# Reading a Helical Minibinder Against a Muconolactone Isomerase Domain, One Variant at a Time

The most distinctive residue of this binding site is an arginine: it is the only charged side chain in a patch otherwise made of nonpolar, aromatic and small polar residues. A binder here has to cover a largely greasy surface while dealing with one positive charge. The target is a muconolactone isomerase domain-containing protein.

Target sequence: MNFTLPLLMTLLPAAVIAQSQSGATSGMTNPPVPKTTEVLVIETPKQGVTFQQIIAVMPDEVRATAQLYLDGKIRQWYSRGDGRGVVFIIDATSEDEAKAIVESLPLSKQQLLDHQYVALGPFMPLRMLIGPAAQR

The binder is an 84-residue minibinder built from helices.

Starting design: MSVLEQAKILKEILEEFYERGYITKEEKKEFIRGLLAAHEAATNPEVKLKLSFVILVMAMLPPSEYNIGIGYLDEIIEILEEEQ

Here is the predicted structure of the unmutated complex.
Amino acid sequence: MNFTLPLLMTLLPAAVIAQSQSGATSGMTNPPVPKTTEVLVIETPKQGVTFQQIIAVMPDEVRATAQLYLDGKIRQWYSRGDGRGVVFIIDATSEDEAKAIVESLPLSKQQLLDHQYVALGPFMPLRMLIGPAAQR
Amino acid sequence: MSVLEQAKILKEILEEFYERGYITKEEKKEFIRGLLAAHEAATNPEVKLKLSFVILVMAMLPPSEYNIGIGYLDEIIEILEEEQ
């Protein structure tokens, strides 16, 4: 019997005024986003890829990633805590730039990996989230 | 400097990291540079393969496990001494 303590998520339905008929977008706003200063890349072996397929490429892969690390293109290098691959923090200003860097590597060229990309930037100031009255 | 001499120097350095139980970010970068240079200089495919595994040790394992990398460097030294 598996049980996990559910994290109680506050279900706050967004009060969004949806007006679909006129193309008028006054009820739709884009939240501000930070400038991208690095990209998180999560690598996972594709379904059906064997350990033997990975290890056969690993000598070339590790040298190529080590060179990117020395060049500063890989800022941080982690094993995933779930044992299913690696995580990179890439010196890039867009997901497309990070994709060009990472997917040039040997394992990716052989189509052995899936990638997830998350663009990251500076923490948004608390003032932007709460408004000008918030002080500490 | 021969690949044999490079491997002996790399082994002494890695033994120091292993014994003291930590490595700084700059020390790791310099050590990896040394491994890549030795790999470039080496011509024996088995030596080149083992150098790549030492790089893997540096990438994936903590200093308390660097004895694994030292073992690969011992094997590299043995191979190269037999070639002389």

The arginine is the target's Arg63. It shares a helical surface with Pro59, Val62, Thr65, Ala66, Gln67, Tyr69 and Leu70, and Trp77 sits on a neighboring strand. Two binder helices cover this surface. From helix 2, Lys29 and Ile32 lie against Tyr69 and Leu70, Arg33 meets Leu70, and Leu36 and His39 meet Arg63. From helix 3, Leu49, Ser52 and Phe53 meet Pro59, Ile55 and Leu56 cover Val62, and Ala59 touches Trp77.

Each variant below carries one or more mutations and is compared with the working design, the best one so far. All structures and binding effects here are computed, not measured, and only experiments could confirm them.

## 1. Lys25Glu + His39Asn + Ser52Asp

Two of these mutations are on helix 2 and one is on helix 3. Lys25 lightly touches the target's Tyr69, Arg75 and Gln76. His39 rests against Arg63 and hydrogen-bonds to it. Ser52 lies against Pro59 and also hydrogen-bonds to Arg63.

This variant is predicted to bind better, so all three mutations enter the working design. Glu25 now hydrogen-bonds to Tyr69, while Asn39 keeps only a light touch on Arg63. Asp52 stays against Pro59 and forms a salt bridge with Arg63. That pairing of opposite charges is a likely contributor, though the three mutations are not separated here.

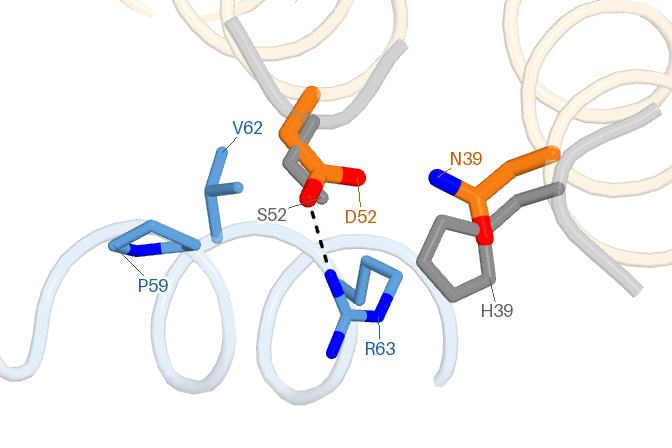
Close-up of Ser52Asp and His39Asn near the target's Pro59, Val62 and Arg63, with the old side chains in gray, the new ones in orange and the target's residues in blue. In every panel, a dashed line is a polar contact in that particular model; only those that persist from model to model count as bonds in the text.

## 2. Lys29Arg + Leu49Glu

Lys29, on helix 2, lies along the target's Tyr69 and Leu70. Leu49, near the start of helix 3, covers Pro59.

The variant is predicted to bind much worse, and the working design stays as it was. Arg29 keeps both of the contacts that Lys29 made, whereas Glu49 loses its hold on Pro59. A charged side chain is probably a poor substitute for leucine beside a nonpolar proline, although the pair was tested together.

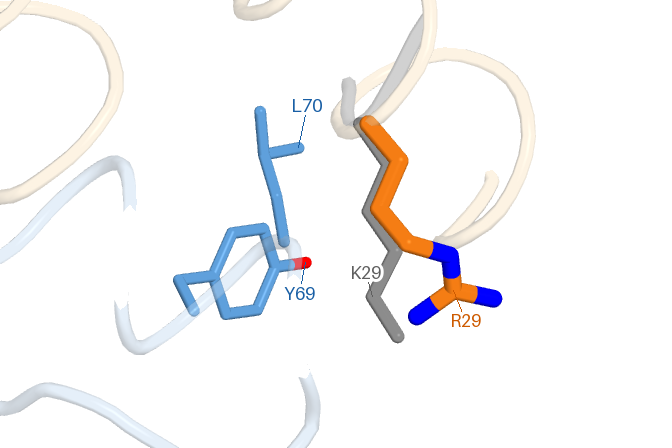
Close-up of Lys29Arg beside the target's Tyr69 and Leu70.

## 3. Leu36Ala + Leu61Met

Leu36 sits on the face of helix 2 that meets the target and rests against Arg63. Leu61 is in the loop after helix 3 and has no lasting contact with the target.

Here the variant is predicted to bind much worse, and neither mutation is kept. The model does not settle on a reliable placement for the complex, so there are no new contacts to interpret. Alanine is much smaller than leucine, and the lost nonpolar bulk at position 36 may matter, but the loop mutation came with it.

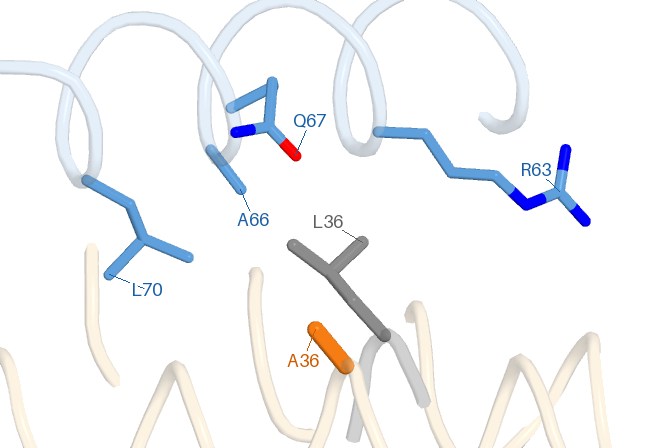
Close-up of Leu36Ala near the target's Arg63, Ala66, Gln67 and Leu70.

## 4. Leu56Arg + Met58Asn + Ala59Val

All three positions are on helix 3. Leu56 covers the target's Val62, and Ala59 touches Trp77. The binder's Met58 makes no lasting contact.

Modelled binding is worse, and the working design is unchanged. Arg56 only brushes Val62 and the target's own Met58. Val59 still meets Trp77, Asn58 remains without a contact, and the binder's Ile32 loses a contact with Trp77. Placing a charge where leucine covered a nonpolar valine is a plausible cost, but the variant does not isolate it.

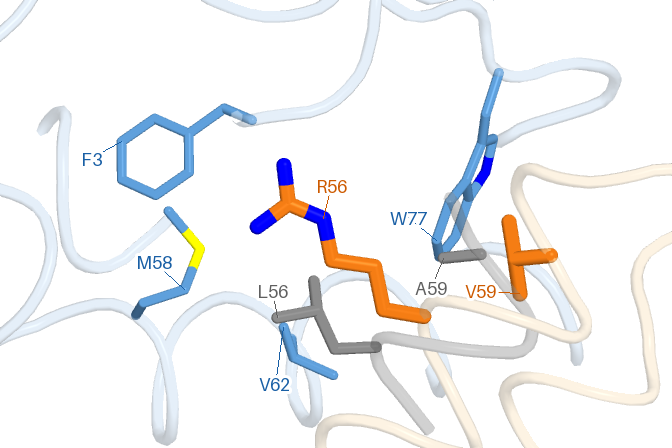
Close-up of Leu56Arg and Ala59Val near the target's Phe3, Met58, Val62 and Trp77.

## 5. Glu26Ala + Ala59Leu

Glu26, on helix 2, has no lasting contact with the target. Ala59, toward the end of helix 3, touches Trp77.

The variant is predicted to bind better, and both mutations join the working design. Leu59 reaches Ala66 as well as Trp77, and its backbone hydrogen-bonds to Trp77. Ile32 gives up its contact with Trp77, and Ala26 touches nothing on the target. The larger nonpolar side chain at position 59 probably helps by covering more of the surface, though a contribution from Glu26Ala cannot be excluded.

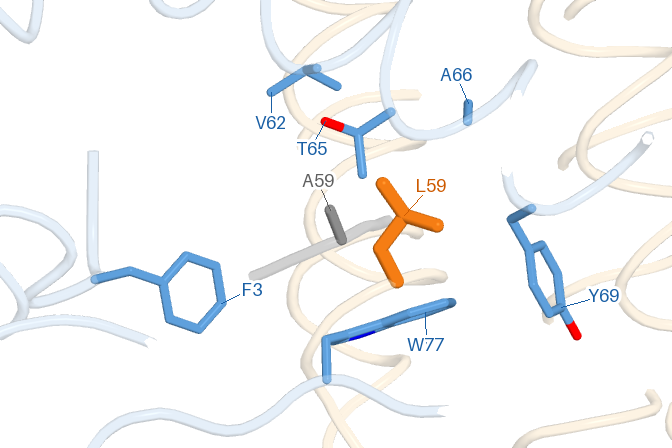
Close-up of Ala59Leu near the target's Phe3, Val62, Thr65, Ala66, Tyr69 and Trp77.

## 6. Arg33Asp + Phe53Leu

Arg33 is on helix 2, against the target's Leu70. Phe53 is on helix 3 and, in the current working design, has no lasting contact with the target.

This combination is predicted to bind worse, so Arg33 and Phe53 stay. Asp33 still meets Leu70, and Leu53 is as free of contacts as Phe53 was. The listed contacts therefore do not explain the drop.

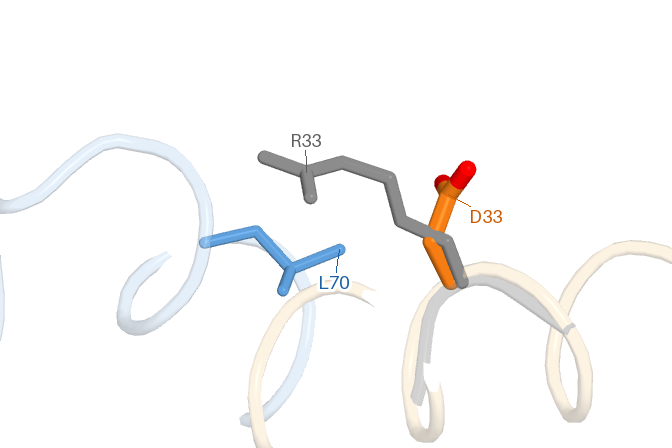
Close-up of Arg33Asp beside the target's Leu70.

## 7. Glu25Arg + Leu56Lys

Glu25, on helix 2, rests against the target's Tyr69 and hydrogen-bonds to it. Leu56, on helix 3, covers Val62.

The computed result is much worse, and the working design keeps Glu25 and Leu56. Arg25 has only a light touch on Tyr69, without the hydrogen bond. Lys56 still lies against Val62, but its charge is likely a weaker match for that nonpolar neighbor. The two effects cannot be told apart.

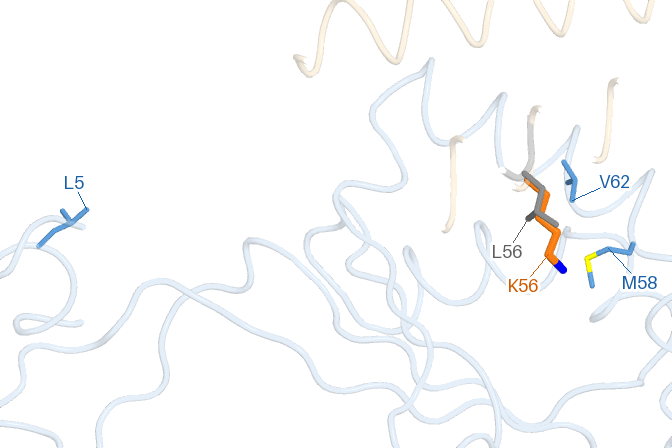
Close-up of Leu56Lys near the target's Leu5, Met58 and Val62.

## 8. Lys28Ala + Val57Asp + Leu61Val

Lys28, on helix 2, lies against the target's Tyr69. Val57, on helix 3, and Leu61, in the following loop, have no lasting contacts with the target.

The variant is predicted to bind worse, and none of its mutations is carried forward. Ala28 no longer reaches Tyr69, and neither Asp57 nor Val61 gains a contact. Elsewhere, Leu36 picks up Ala66, while Leu59 loses Ala66 and its backbone hydrogen bond to Trp77. Alanine's small size likely explains the missing contact at position 28, but not necessarily the whole decline.

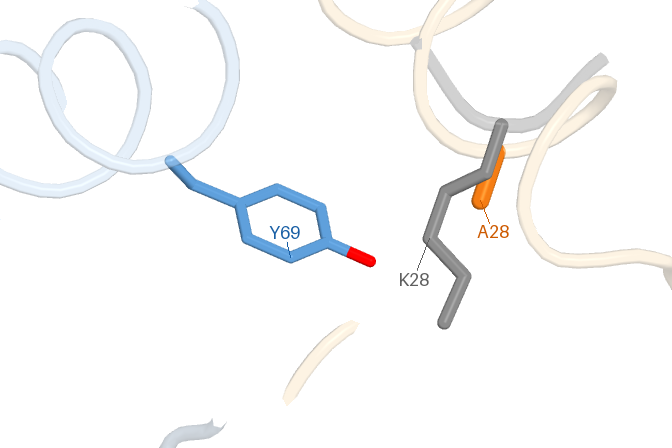
Close-up of Lys28Ala beside the target's Tyr69.

## 9. Lys28Tyr

This mutation stands alone. Lys28, on helix 2, lies against the target's Tyr69 with a long, positively charged side chain, and tyrosine replaces it with an aromatic ring.

The variant is predicted to bind better, and Tyr28 enters the working design. Tyr28 keeps the contact with Tyr69, while the binder as a whole settles into a shifted position. Leu59 gains Val62 and loses Ala66. An aromatic side chain plausibly suits an aromatic partner, although the shift may also contribute.

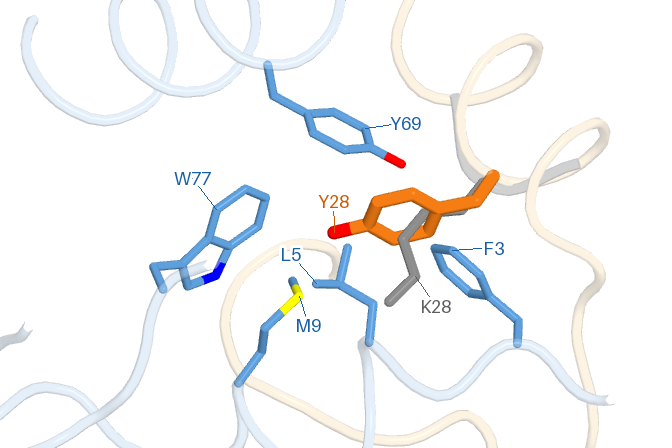
Close-up of Lys28Tyr near the target's Phe3, Leu5, Met9, Tyr69 and Trp77, with the old binder laid onto the new pose.

## 10. Tyr28Arg + Arg33Trp

Both mutations are on helix 2. Tyr28 rests against the target's Tyr69, and Arg33 against Leu70.

Predicted binding is worse, so the working design retains Tyr28 and Arg33. The local contacts survive: Arg28 lies against Tyr69 and adds a hydrogen bond to it, and Trp33 still meets Leu70. Glu25 also hydrogen-bonds to Tyr69. But the binder shifts again, and Leu59 loses Val62 and Thr65. That lost nonpolar coverage may outweigh the added hydrogen bonds.

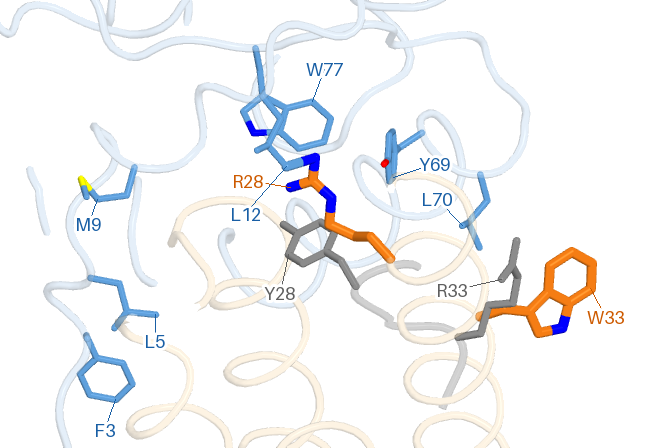
Close-up of Tyr28Arg and Arg33Trp near the target's Phe3, Leu5, Met9, Leu12, Tyr69, Leu70 and Trp77.

## 11. Glu12Lys + Glu78Lys

Glu12 is on helix 1 and Glu78 on helix 4. Neither has a lasting contact with the target, and each mutation swaps a negative charge for a positive one.

The variant is predicted to bind about as well as the working design, which stays unchanged. Neither lysine gains a contact, though the modelled position of the binder shifts. With both side chains away from the interface, a small effect is unsurprising.

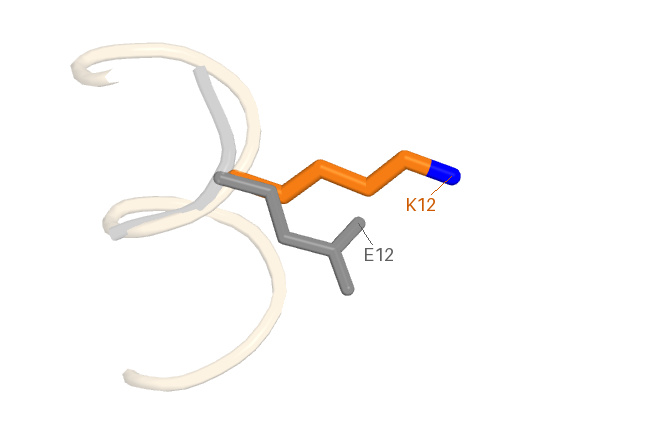
Close-up of Glu12Lys, with no target residue close enough to be drawn.

## 12. Met60Gly + Leu61Ala

Met60 ends helix 3, and Leu61 begins the loop after it. In the working design, neither has a lasting contact with the target.

The variant is predicted to bind better, and both mutations are carried forward. Gly60 and Ala61 do not touch the target either. The one listed gain is elsewhere, where Leu36 now reaches Gln67. That contact may help, but it does not show how the two mutations produce the improvement.

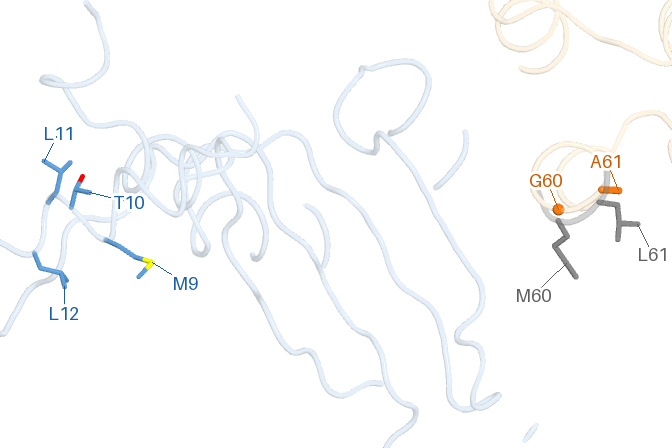
Close-up of Met60Gly and Leu61Ala near the target's Met9, Thr10, Leu11 and Leu12.

## 13. Leu36Gln + Asp52Ser

Leu36, on helix 2, now lies against the target's Arg63, Ala66 and Gln67. Asp52, on helix 3, meets Pro59 and Arg63 and holds the salt bridge with Arg63.

The pair is predicted to bind much worse, and the working design keeps both original residues. The model offers no dependable arrangement of this complex, so new contacts cannot be described. Serine has no charge with which to form the salt bridge, a likely part of the loss, but the polar replacement at position 36 was tested alongside it.

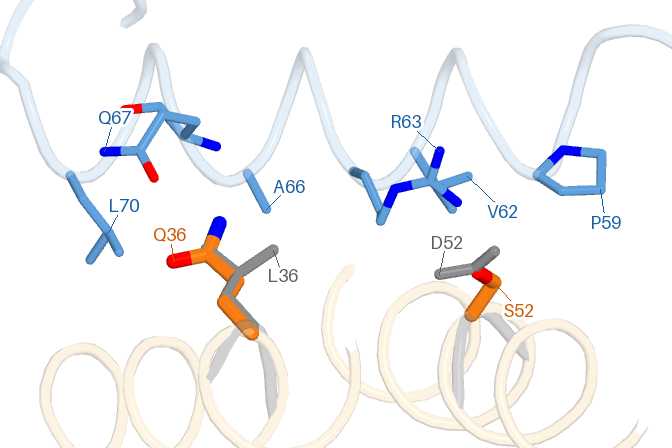
Close-up of Asp52Ser and Leu36Gln near the target's Pro59, Val62, Arg63, Ala66, Gln67 and Leu70, with the variant laid onto the earlier design's pose.

## 14. Leu49Tyr + Leu59Ile

These positions lie toward opposite ends of helix 3. Leu49 covers the target's Pro59. Leu59 touches Val62, Thr65 and Trp77, and its backbone hydrogen-bonds to Trp77.

The computed outcome is worse, and both leucines stay. Tyr49 still covers Pro59, but Ile59 keeps only Val62 and Trp77, without the backbone hydrogen bond. The binder shifts: Phe53 gains the target's Ile55 and Leu56 gains its Met58, while Ile32 loses Tyr69 and Leu36 loses Gln67. The reduced contact at position 59 may contribute, but so may the wider rearrangement.

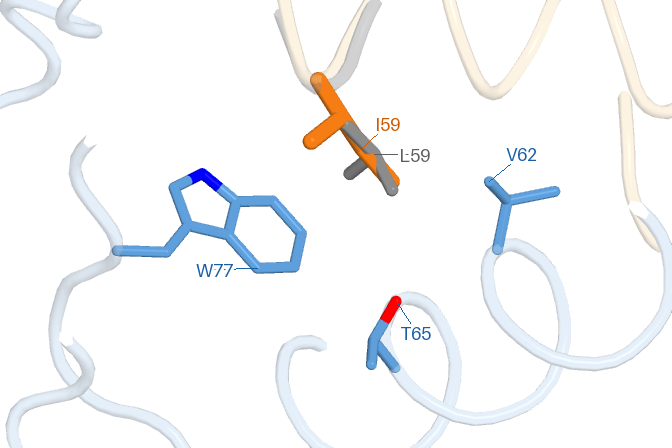
Close-up of Leu59Ile near the target's Val62, Thr65 and Trp77, with the old binder laid onto the new pose.

## 15. Arg33Asn + Leu59Val

Arg33, on helix 2, rests against the target's Leu70. Leu59, on helix 3, touches Val62, Thr65 and Trp77 and makes its backbone hydrogen bond to Trp77.

The variant is predicted to bind much worse, and the working design does not change. Asn33 keeps Leu70, but Val59 retains only Trp77. The binder's Ile23 gains a contact with the target's Phe3. Valine is smaller than leucine, so reduced coverage from position 59 is a reasonable suspect, with Arg33Asn still a possible contributor.

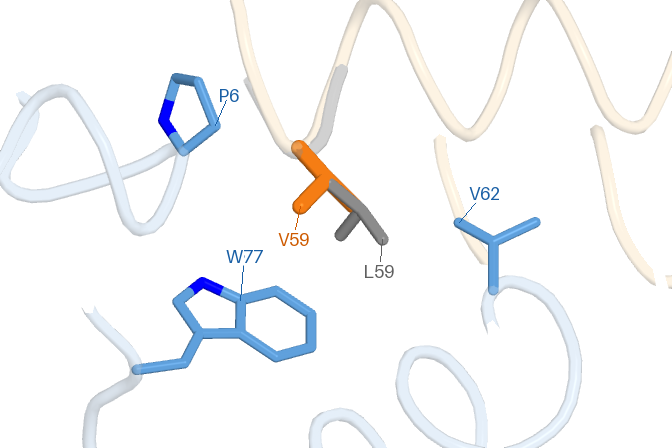
Close-up of Leu59Val near the target's Pro6, Val62 and Trp77, with the old binder laid onto the new pose.

## 16. Asn39Ala + Leu56Val

Asn39, near the end of helix 2, now rests against the target's Arg63. Leu56, on helix 3, covers Val62.

Modelled binding is worse, and Asn39 and Leu56 remain in place. Ala39 has only a light touch on Arg63. Val56 still covers Val62, but Leu59 loses Thr65. Both new side chains are smaller, which may weaken the fit on both helices, and the test cannot say which matters more.

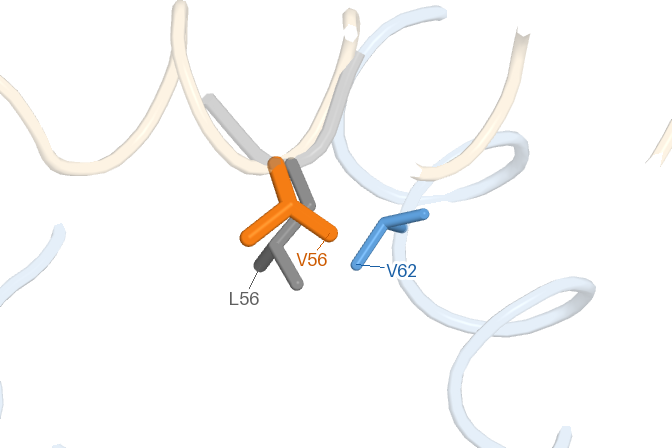
Close-up of Leu56Val beside the target's Val62.

## 17. Tyr28Ser + Lys29Ile + Leu36Phe

All three mutations are on the target-facing side of helix 2. Tyr28 touches the target's Tyr69 and Trp77, Lys29 lies along Tyr69 and Leu70, and Leu36 meets Arg63, Ala66 and Gln67.

The variant is predicted to bind much worse, and the working design is kept. No trustworthy placement emerges from the model, leaving the new contacts unknown. Serine lacks the aromatic ring that Tyr28 offered to Tyr69 and Trp77, which may be one cause among three simultaneous mutations.

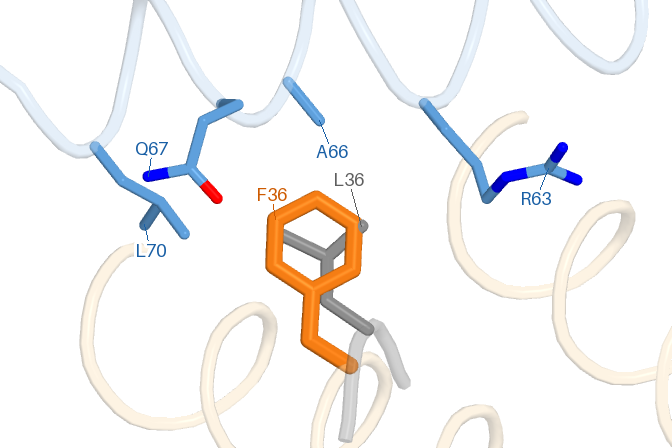
Close-up of Leu36Phe near the target's Arg63, Ala66, Gln67 and Leu70.

## 18. Pro62Gly

Pro62 is in the loop after helix 3 and has no lasting contact with the target. This single mutation replaces a rigid residue with a flexible one.

The variant is predicted to bind about as well as before, so Pro62 stays. Gly62 makes no contact with the target either, which fits the lack of a clear change.

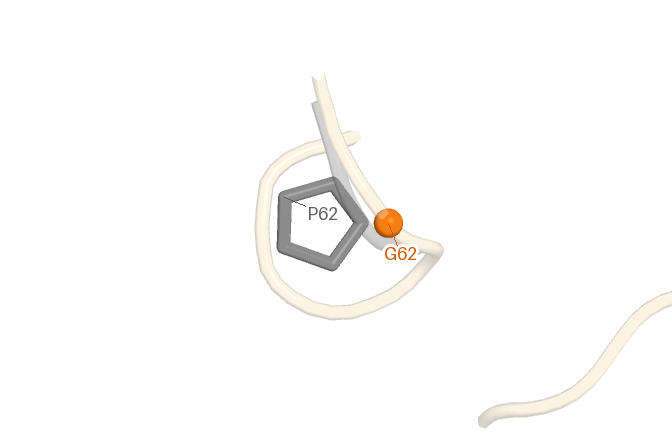
Close-up of Pro62Gly, with no target residue close enough to be drawn.

## The final design

The best design overall is the working design that came out of variant 12. Relative to the start, it carries Lys25Glu, Glu26Ala, Lys28Tyr, His39Asn, Ser52Asp, Ala59Leu, Met60Gly and Leu61Ala. It is predicted to bind far better than the starting design, and its modelled interface is confident.

Final design: MSVLEQAKILKEILEEFYERGYITEAEYKEFIRGLLAANEAATNPEVKLKLDFVILVMLGAPPSEYNIGIGYLDEIIEILEEEQ

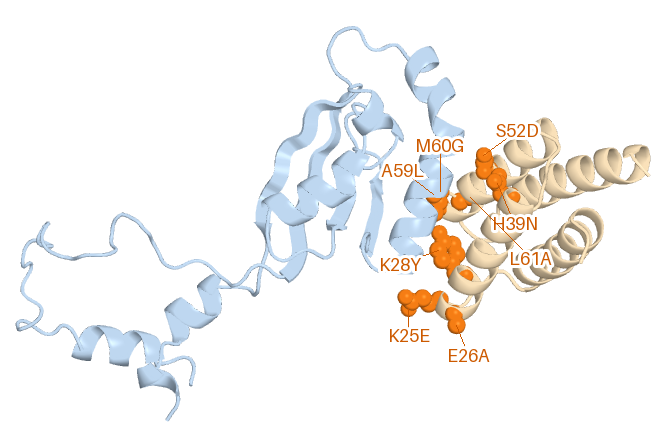
The whole final complex, with the target in pale blue, the binder in pale orange and the side chains that differ from the start shown as orange spheres.

## What this target wants from a binder

The predictions favor two helices that cover the nonpolar surface closely and answer Arg63 with a negative charge. On helix 3, that charge is Asp52, which pairs with Arg63 while also resting against Pro59. Gaining it accompanied an improvement and losing it accompanied a large decline, though other mutations were present both times.

Around that charge, the predictions favor leucine. At binder position 59, leucine covers Val62, Thr65 and Trp77, and variants with alanine, valine or isoleucine there all rank lower. At position 56, facing Val62, arginine, lysine and valine each appear only in weaker variants. At position 49, facing Pro59, the same is true of glutamate and tyrosine. At position 36, facing Arg63, Ala66 and Gln67, alanine, glutamine and phenylalanine all come with large predicted losses. Each of these comparisons includes other mutations, so the pattern is suggestive rather than proven.

Binder position 28 has the clearest evidence, because Lys28Tyr was tested alone. An aromatic side chain is favored there, near Tyr69 and Trp77. Arginine keeps the contact with Tyr69, yet appears in a weaker variant.

Some positions call for caution. Arg33 beside Leu70 outlasts aspartate, tryptophan and asparagine, all of which keep that contact, so the contacts do not say why. Lys29 also stays, but its replacements were never tested alone. Gly60 and Ala61 came with an improvement without touching the target, a reminder that contacts do not tell the whole story.

What the predictions advise against is putting charge over Val62 or Pro59 in place of leucine, trimming the nonpolar side chains that cover the site, or giving up the acidic partner of Arg63. Changes far from the interface, such as those at positions 12, 78 and 62, are expected to matter little.